Mutating a minibinder against a YkgJ family cysteine cluster protein

A phenylalanine on one helix of the target, a bacterial YkgJ family cysteine cluster protein, is the landmark of the site considered here. A tryptophan lies about a turn further along, and charged and polar residues occupy the nearby loops and strands. The starting design is a helical minibinder of 73 residues. All structures and effects on binding are computed estimates, and none has been tested by experiment.

Target sequence: MDTRNLKLDEMRAEIDRFYAAVDEHVRNLVRIHAKRLSCKKGCSACCIDGLTVFEVEAEHIRFHCSEELKHQKPHPLGKCAFLDDQGACRIYEHRPYVCRTQGLPLRWLDEDKEIEYRDICPLNENDDPIENLPENQCLTIGFFESWLAKIQLEFGNGFLKRLSLRELFDEIQKS

Starting design: MSKKDKEMLEKLKKAAKNAPPDLREKVEETLEKFEGMTIEEMEAEIEKMDEDKEIYHFFKIAFDFALEEIENQ

Predicted complex (target, then binder):
């Protein structure tokens, strides 16, 4: 009991530290790209059904959003379970990693070929192609993903298990 | 300098190619400091870093994955 509570506290601190770092980077990029970005609370274009998260991310949602899980019905199939009737995310302040970085110009390298790839949500394309952006104005893929995976491995007994956001509602209904 | 010490540094240099641009200068400075160090010395330098800083997490993650690869062949 006591050891388990300390491990849960450590996990929560690590995921909080991770999300704080992600949010700092996202704020800087959102400021830079203010005139291109259309993604806001209430924009649901990227809120697909079937999104999955690591167990440590699911626990963050359970801890902070228990009232939503206990008292609200999931959104109908076809879109993310956490959308409300107005198309806004009910857990916006506690979104998993993938939802925090949606809409930004992305870049990544092919490890063995040193080829750079870039991508952006079509809704955020404009007359200034992302291929012309300096590297530091794109979110570089790899670092945050590895960091999140390491947290999951540490607290998931060495497994990279994921679950869907819709499953979180199912778990409550079984109790 | 052992083969494993050189291999660790090379793995860290490879990981550095994916470093966020904001960290690149500090990552390169740290890699220069690591030249000639043993794995134990590199680990000690990483553990001195402030764990609230992204540079610590970058190196800790890269080091731990590289160490596992080196020790497991």
């Amino acid at each position: 009991m006591d050891t388990r509570n300390l491990k849960l506290d450590e996990m929560r601190a690590e995921i909080d530290r991770f999300y704080a770092a992600v949010d700092e980077h996202v704020r800087n990029l959102v400021r830079i790209h203010a005139k291109r970005l259309s993604c806001k609370k209430g924009c649901s274009a990227c809120c697909i059904d079937g999104l999955t998260v690591f167990e440590v991310e699911a626990e963050h949602i359970r801890f902070h959003c228990s009232e939503e899980l206990k008292h609200q019905k999931p959104h109908p199939l076809g879109k993310c379970a956490f959308l409300d009737d107005q198309g806004a995310c009910r857990i916006y302040e506690h979104r998993p990693y993938v939802c925090r970085t949606q809409g930004l110009p992305l870049r990544w390298l092919d490890e063995d070929k040193e080829i750079e790839y870039r991508d952006i949500c079509p809704l955020n394309e404009n007359d200034d192609p992302i291929e012309n952006l300096p590297e530091n104005q794109c979110l570089t893929i790899g670092f945050f993903e590895s960091w999140l995976a390491k947290i999951q491995l540490e607290f998931g007994n060495g497994f990279l298990k994921r679950l869907s956001l819709r499953e979180l509602f199912d778990e409550i209904q079984k109790s | 300098m052992s083969k494993k010490d050189k291999e660790m540094l090379e793995k860290l240099k490879k990981a550095a190619k994916n470093a966020p641009p904001d960290l690149r200068e500090k990552v390169e400075e740290t890699l220069e400091k690591f030249e000639g160090m043993t794995i134990e010395e590199m680990e000690a330098e990483i553990e001195k870093m402030d764990e609230d800083k992204e540079i610590y997490h970058f190196f800790k993650i890269a080091f731990d994955f590289a160490l596992e690869e080196i020790e497991n062949q």

The first design carries Arg24→Tyr/Ile61→Val. In the binder's second helix, Arg24 forms a salt bridge with the target's Glu135 but lies near the like charge of its Arg107. In the fourth helix, Ile61 rests against the target's Ser146, Trp147 and Lys150. The variant is predicted to bind the target better, and it becomes the running best. Tyr24 only grazes Arg107 and Glu135, Val61 keeps the partners of isoleucine, and the binder's Pro20 and Phe65 gain contact with the target's His25 and Ser146, respectively. Relief of charge repulsion is a plausible cause, although this comparison cannot separate the two mutations.

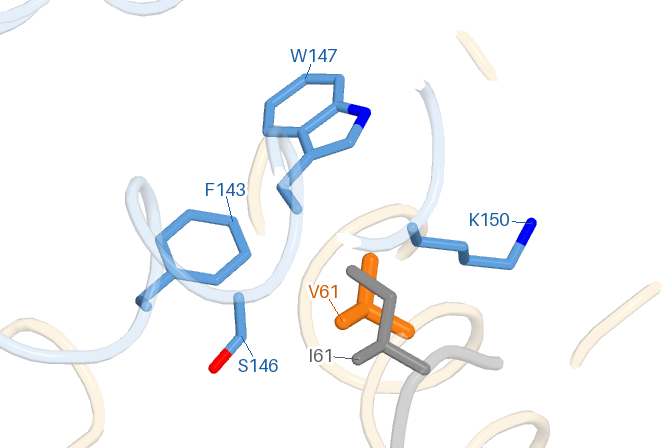
Ile61→Val beside the target's Phe143, Ser146, Trp147 and Lys150, with the old side chain gray, the new one orange and target residues blue. These views use one predicted model apiece and draw its polar contacts as dashes; the text goes by what most predictions agree on, which may be fewer bonds.

His57→Phe alters a fourth-helix residue that lies against the target's Arg17, Phe143 and Trp147. The predicted effect is that binding gets much weaker, so histidine stays. The variant cannot be placed reliably on the target, leaving no contacts to interpret. The larger ring, which lacks histidine's polar nitrogens, may fit this spot poorly.

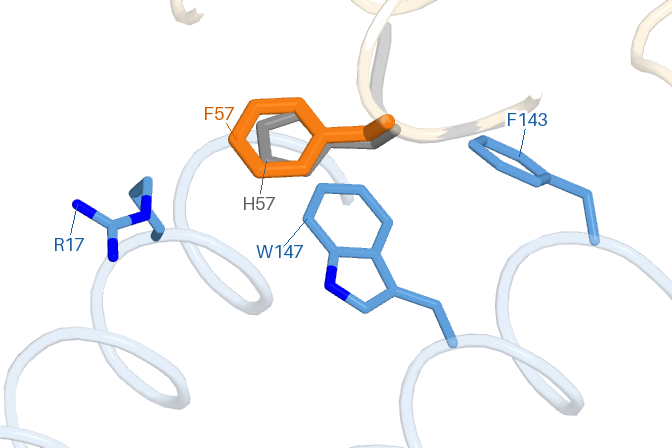
His57→Phe with the target's Arg17, Phe143 and Trp147.

Tyr24→His replaces the ring that brushes the target's Arg107 and Glu135. Of the two designs, the running best is predicted to be by far the better binder. His24 retains only a faint contact with Glu135. Elsewhere, the binder's Glu54 loses its hydrogen bond to the target's His25, and its His57 leaves Phe143. Merely removing the arginine's charge thus seems insufficient, and the reach of tyrosine may matter.

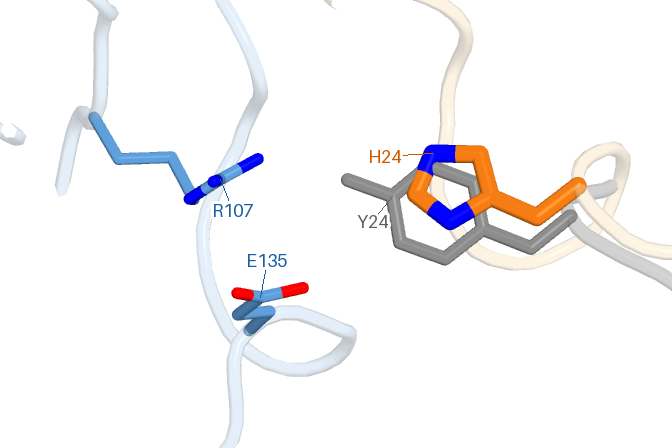
Tyr24→His with the target's Arg107 and Glu135.

Lys60→Arg changes a fourth-helix residue that has no persistent contact with the target. The variant is expected to bind better and is carried forward. Arg60 also stays clear of the target, although the binder's Asp22 gains a hydrogen bond to the target's Asn136. Any benefit is presumably indirect, and the contacts do not show how it arises.

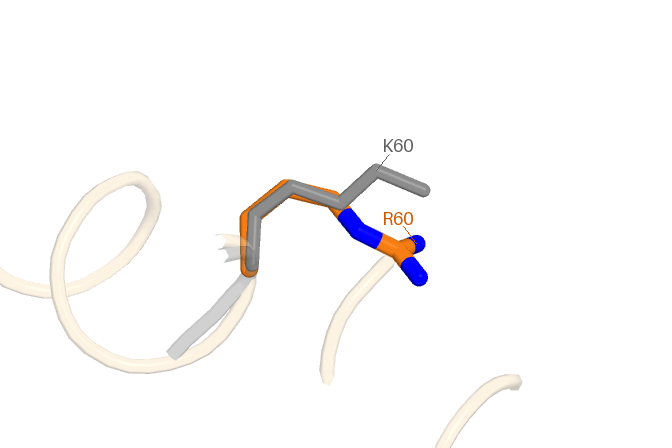
Lys60→Arg, with no target residue near enough to be drawn.

Lys17→Leu, in the binder's first helix, replaces the salt-bridge partner of the target's Glu114. The predicted effect is much weaker binding, and the mutation is dropped. Leu17 settles against the target's Lys113. The binder's Glu54 and His57 pick up contacts with Phe143 and Arg17 of the target, while the Asp22 hydrogen bond and the contact of binder Phe65 with target Ala149 disappear. A hydrophobic side chain may suit this charged loop less well than a flexible, polar one.

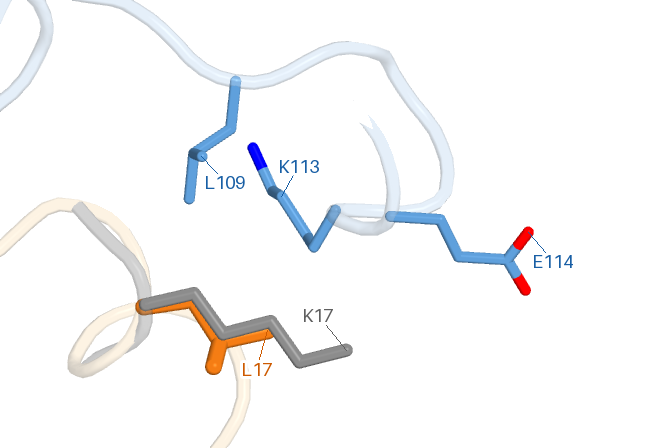
Lys17→Leu with the target's Leu109, Lys113 and Glu114.

Pro20→Leu/Pro21→Lys replaces adjacent prolines at the entrance to the binder's second helix. Pro20 touches the target's His25 and Phe143, and Pro21 its Glu135 and Asn136. The predicted better binder, by a wide margin, is the running best. No dependable model of the variant complex emerges. Proline restricts the backbone, so losing both may loosen this turn, but neither mutation can be blamed individually.

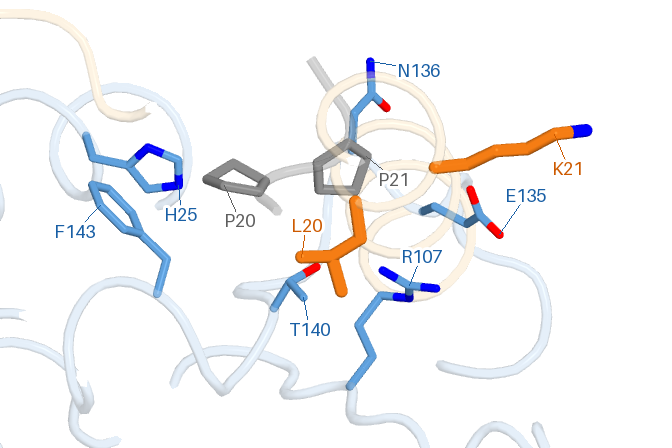
Pro20→Leu/Pro21→Lys, laid onto the earlier design's pose, with the target's His25, Arg107, Glu135, Asn136, Thr140 and Phe143.

His57→Phe is next made in the design containing Arg60, where the histidine touches the target's Phe143 and Trp147. This variant is predicted to bind far worse and is set aside. Its position on the target is again uncertain. The same result in two backgrounds suggests that aromatic character alone is not enough here.

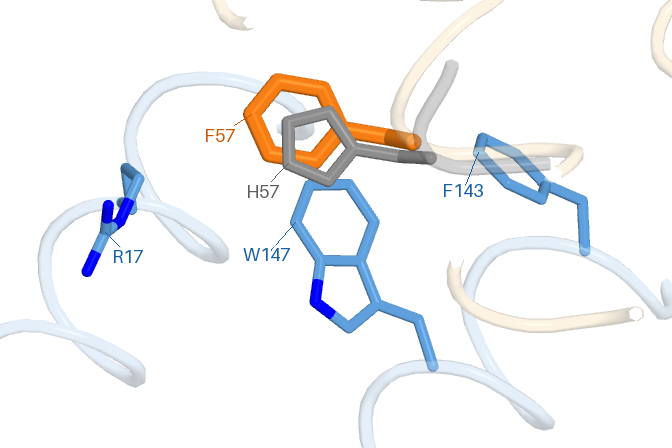
His57→Phe in the Arg60 design, with the target's Arg17, Phe143 and Trp147.

Ala19→Glu/Pro20→Ala falls in the loop between the binder's first two helices. Ala19 just reaches the target's Thr140, while Pro20 sits against its His25 and Phe143. Binding is expected to get much weaker, and the running best stands. This variant also has no trustworthy bound arrangement. Both double mutants in this region remove Pro20, which hints at its importance, but the added charge could equally be responsible here.

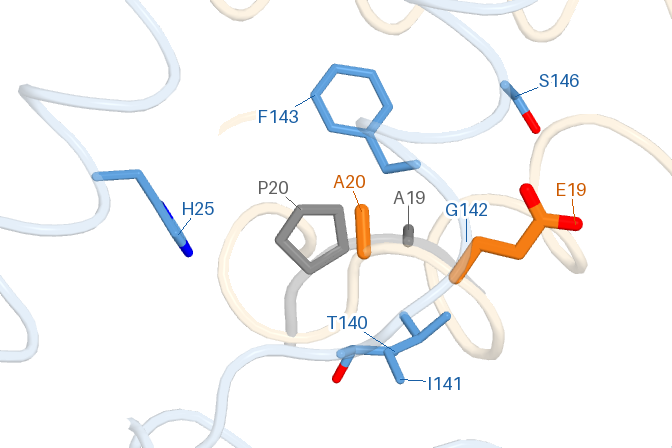
Ala19→Glu/Pro20→Ala with the target's His25, Thr140, Ile141, Gly142, Phe143 and Ser146.

Pro21→Ala changes only the proline that meets the target's Glu135 and Asn136. Between the variant and the running best, the prediction strongly favors the running best. Ala21 touches the same residues, although the neighboring Asp22 loses its hydrogen bond to Asn136. Since the direct partners are unchanged, proline may contribute by fixing the geometry at the start of the helix.

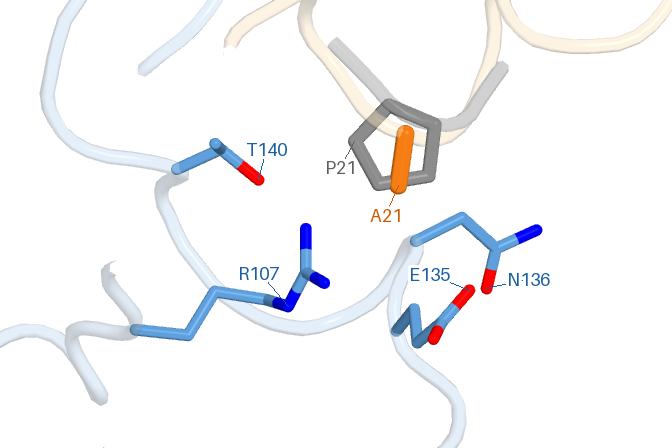
Pro21→Ala with the target's Arg107, Glu135, Asn136 and Thr140.

Tyr24→Arg restores the starting residue at a position where tyrosine, in the current running best, forms a hydrogen bond with the target's Arg107. The variant is predicted to bind much worse, so tyrosine is kept. Arg24 recovers the salt bridge to Glu135 along with the close approach to Arg107, while the Asp22 hydrogen bond and the contact of binder His57 with Phe143 are lost. This reversion isolates a preference for tyrosine. Its neutral hydroxyl apparently reaches Arg107, which histidine does not touch and arginine would repel.

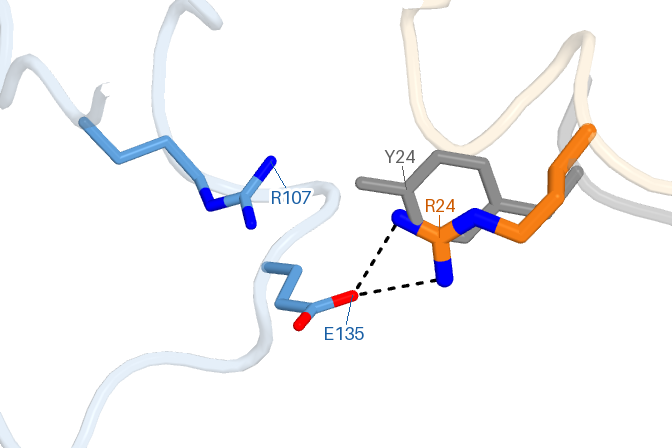
Tyr24→Arg with the target's Arg107 and Glu135.

Glu54→Leu, in the binder's fourth helix, replaces an acid that lies against the target's His25 and forms a hydrogen bond with it. The computed effect is stronger binding, and this design becomes the running best. Leu54 instead nestles against the target's Phe143 and Phe144. Burying a hydrocarbon side chain beside these rings plausibly gains more than the hydrogen bond provided, since a carboxylate is costly to remove from water.

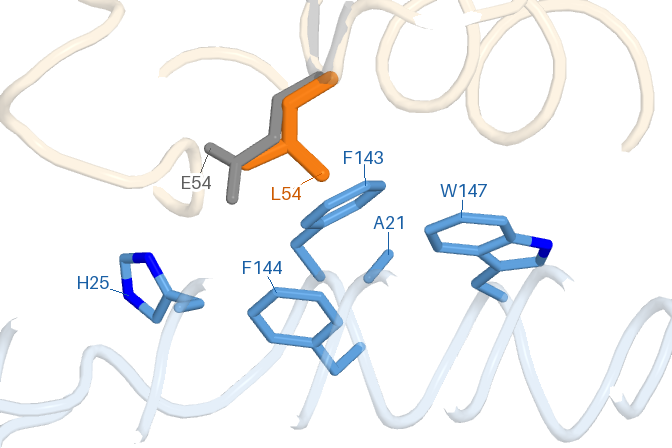
Glu54→Leu with the target's Ala21, His25, Phe143, Phe144 and Trp147.

Phe58→Ile, one turn along the same helix, alters another contact with the target's Phe143. Of the two designs, the variant is the better predicted binder, and it takes over as the running best. Ile58 still meets Phe143, while the binder's Pro20 no longer does. The binder's Lys14 and Lys17 now lie against the target's Lys113, and its Asn18 against Gly142. The smaller side chain may let the binder seat differently. Lys17 gives up its salt bridge to Glu114, so that pairing is evidently dispensable in this background.

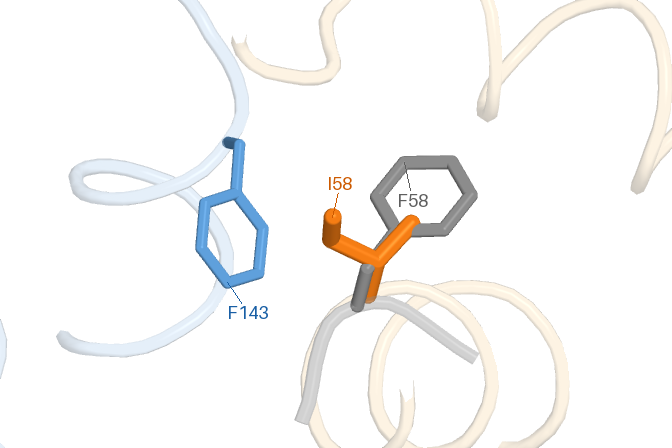
Phe58→Ile with the target's Phe143.

Asp22→Glu lengthens the second-helix residue that touches the target's Asn136 and forms a hydrogen bond with it. The variant is expected to bind about equally well, and aspartate is retained. Glu22 makes only glancing contact with the target's His25 and Asn136. The hydrogen bond therefore seems to contribute little here, and its loss in earlier designs may have been a symptom more than a cause.

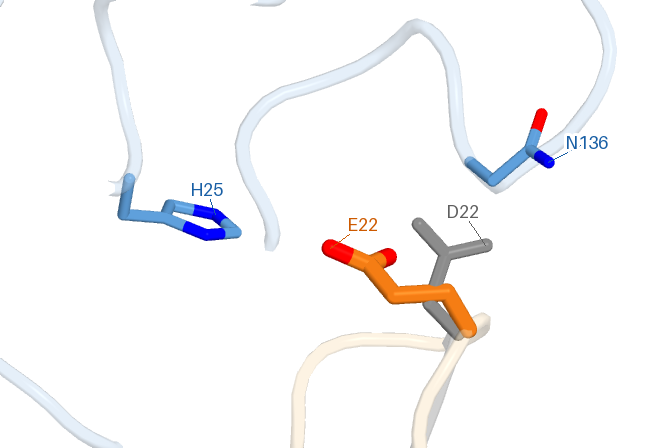
Asp22→Glu with the target's His25 and Asn136.

Lys14→Arg modifies a first-helix residue resting on the target's Lys113. Predicted binding gets neither stronger nor weaker, and the running best is unchanged. Arg14 forms a hydrogen bond with the backbone of the target's Glu111, apparently exchanging one modest contact for another.

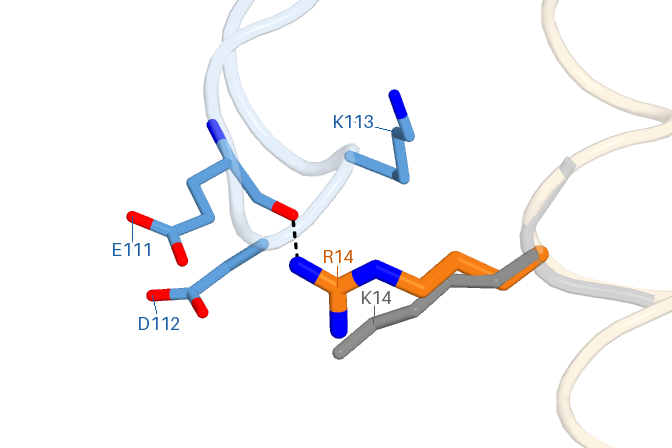
Lys14→Arg with the target's Glu111, Asp112 and Lys113.

Pro21→Arg puts a long, positively charged side chain at the position that touches the target's Glu135 and Asn136. The running best is expected to be much the better binder, and proline remains. Arg21 keeps both partners, but the binder shifts on the target. Its Lys14 leaves Lys113, and its Asp22 and Tyr24 lose their hydrogen bonds to Asn136 and Arg107. That small alanine and large arginine both fare poorly suggests a need for proline's backbone constraint.

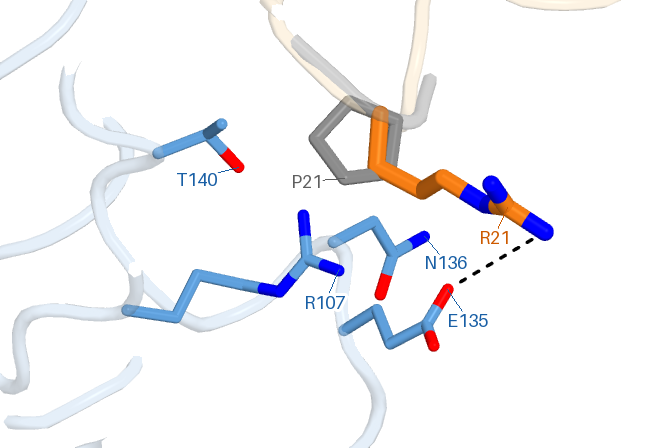
Pro21→Arg with the target's Arg107, Glu135, Asn136 and Thr140.

The best design overall combines Arg24→Tyr/Glu54→Leu/Phe58→Ile/Lys60→Arg/Ile61→Val. It is predicted to bind far better than the starting design, and its interface is modeled with confidence.

Final design: MSKKDKEMLEKLKKAAKNAPPDLYEKVEETLEKFEGMTIEEMEAEIEKMDEDKLIYHIFRVAFDFALEEIENQ

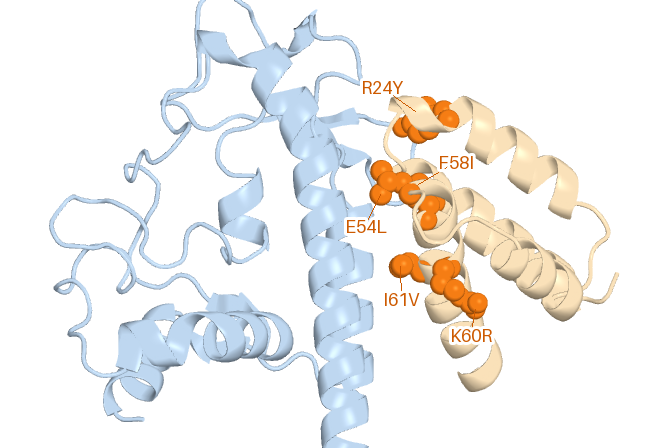
The whole final complex, with the target pale blue, the binder pale orange and the side chains that differ from the start as orange spheres.

The predictions favor a binder whose fourth helix covers the target's aromatic patch with moderately sized side chains: leucine at 54 against Phe143 and Phe144, isoleucine at 58 against Phe143, and histidine at 57 against Phe143 and Trp147. Further along, the binder's Val61 and Phe65 cover the stretch from Ser146 to Leu153, and its Asp64 pairs with Lys150, although none of the three is tested alone. Arginine is preferred at binder position 60 for reasons that remain unclear.

On the polar side of the site, the predictions favor tyrosine at binder position 24 beside the target's Arg107, proline at 21 against Glu135 and Asn136, lysine at 17 and, less certainly, proline at 20. Positions 14 and 22 tolerate the conservative exchanges tried. The predictions argue against replacing the prolines, and against phenylalanine at 57, leucine at 17, and histidine or arginine at 24, even though that arginine offers a salt bridge.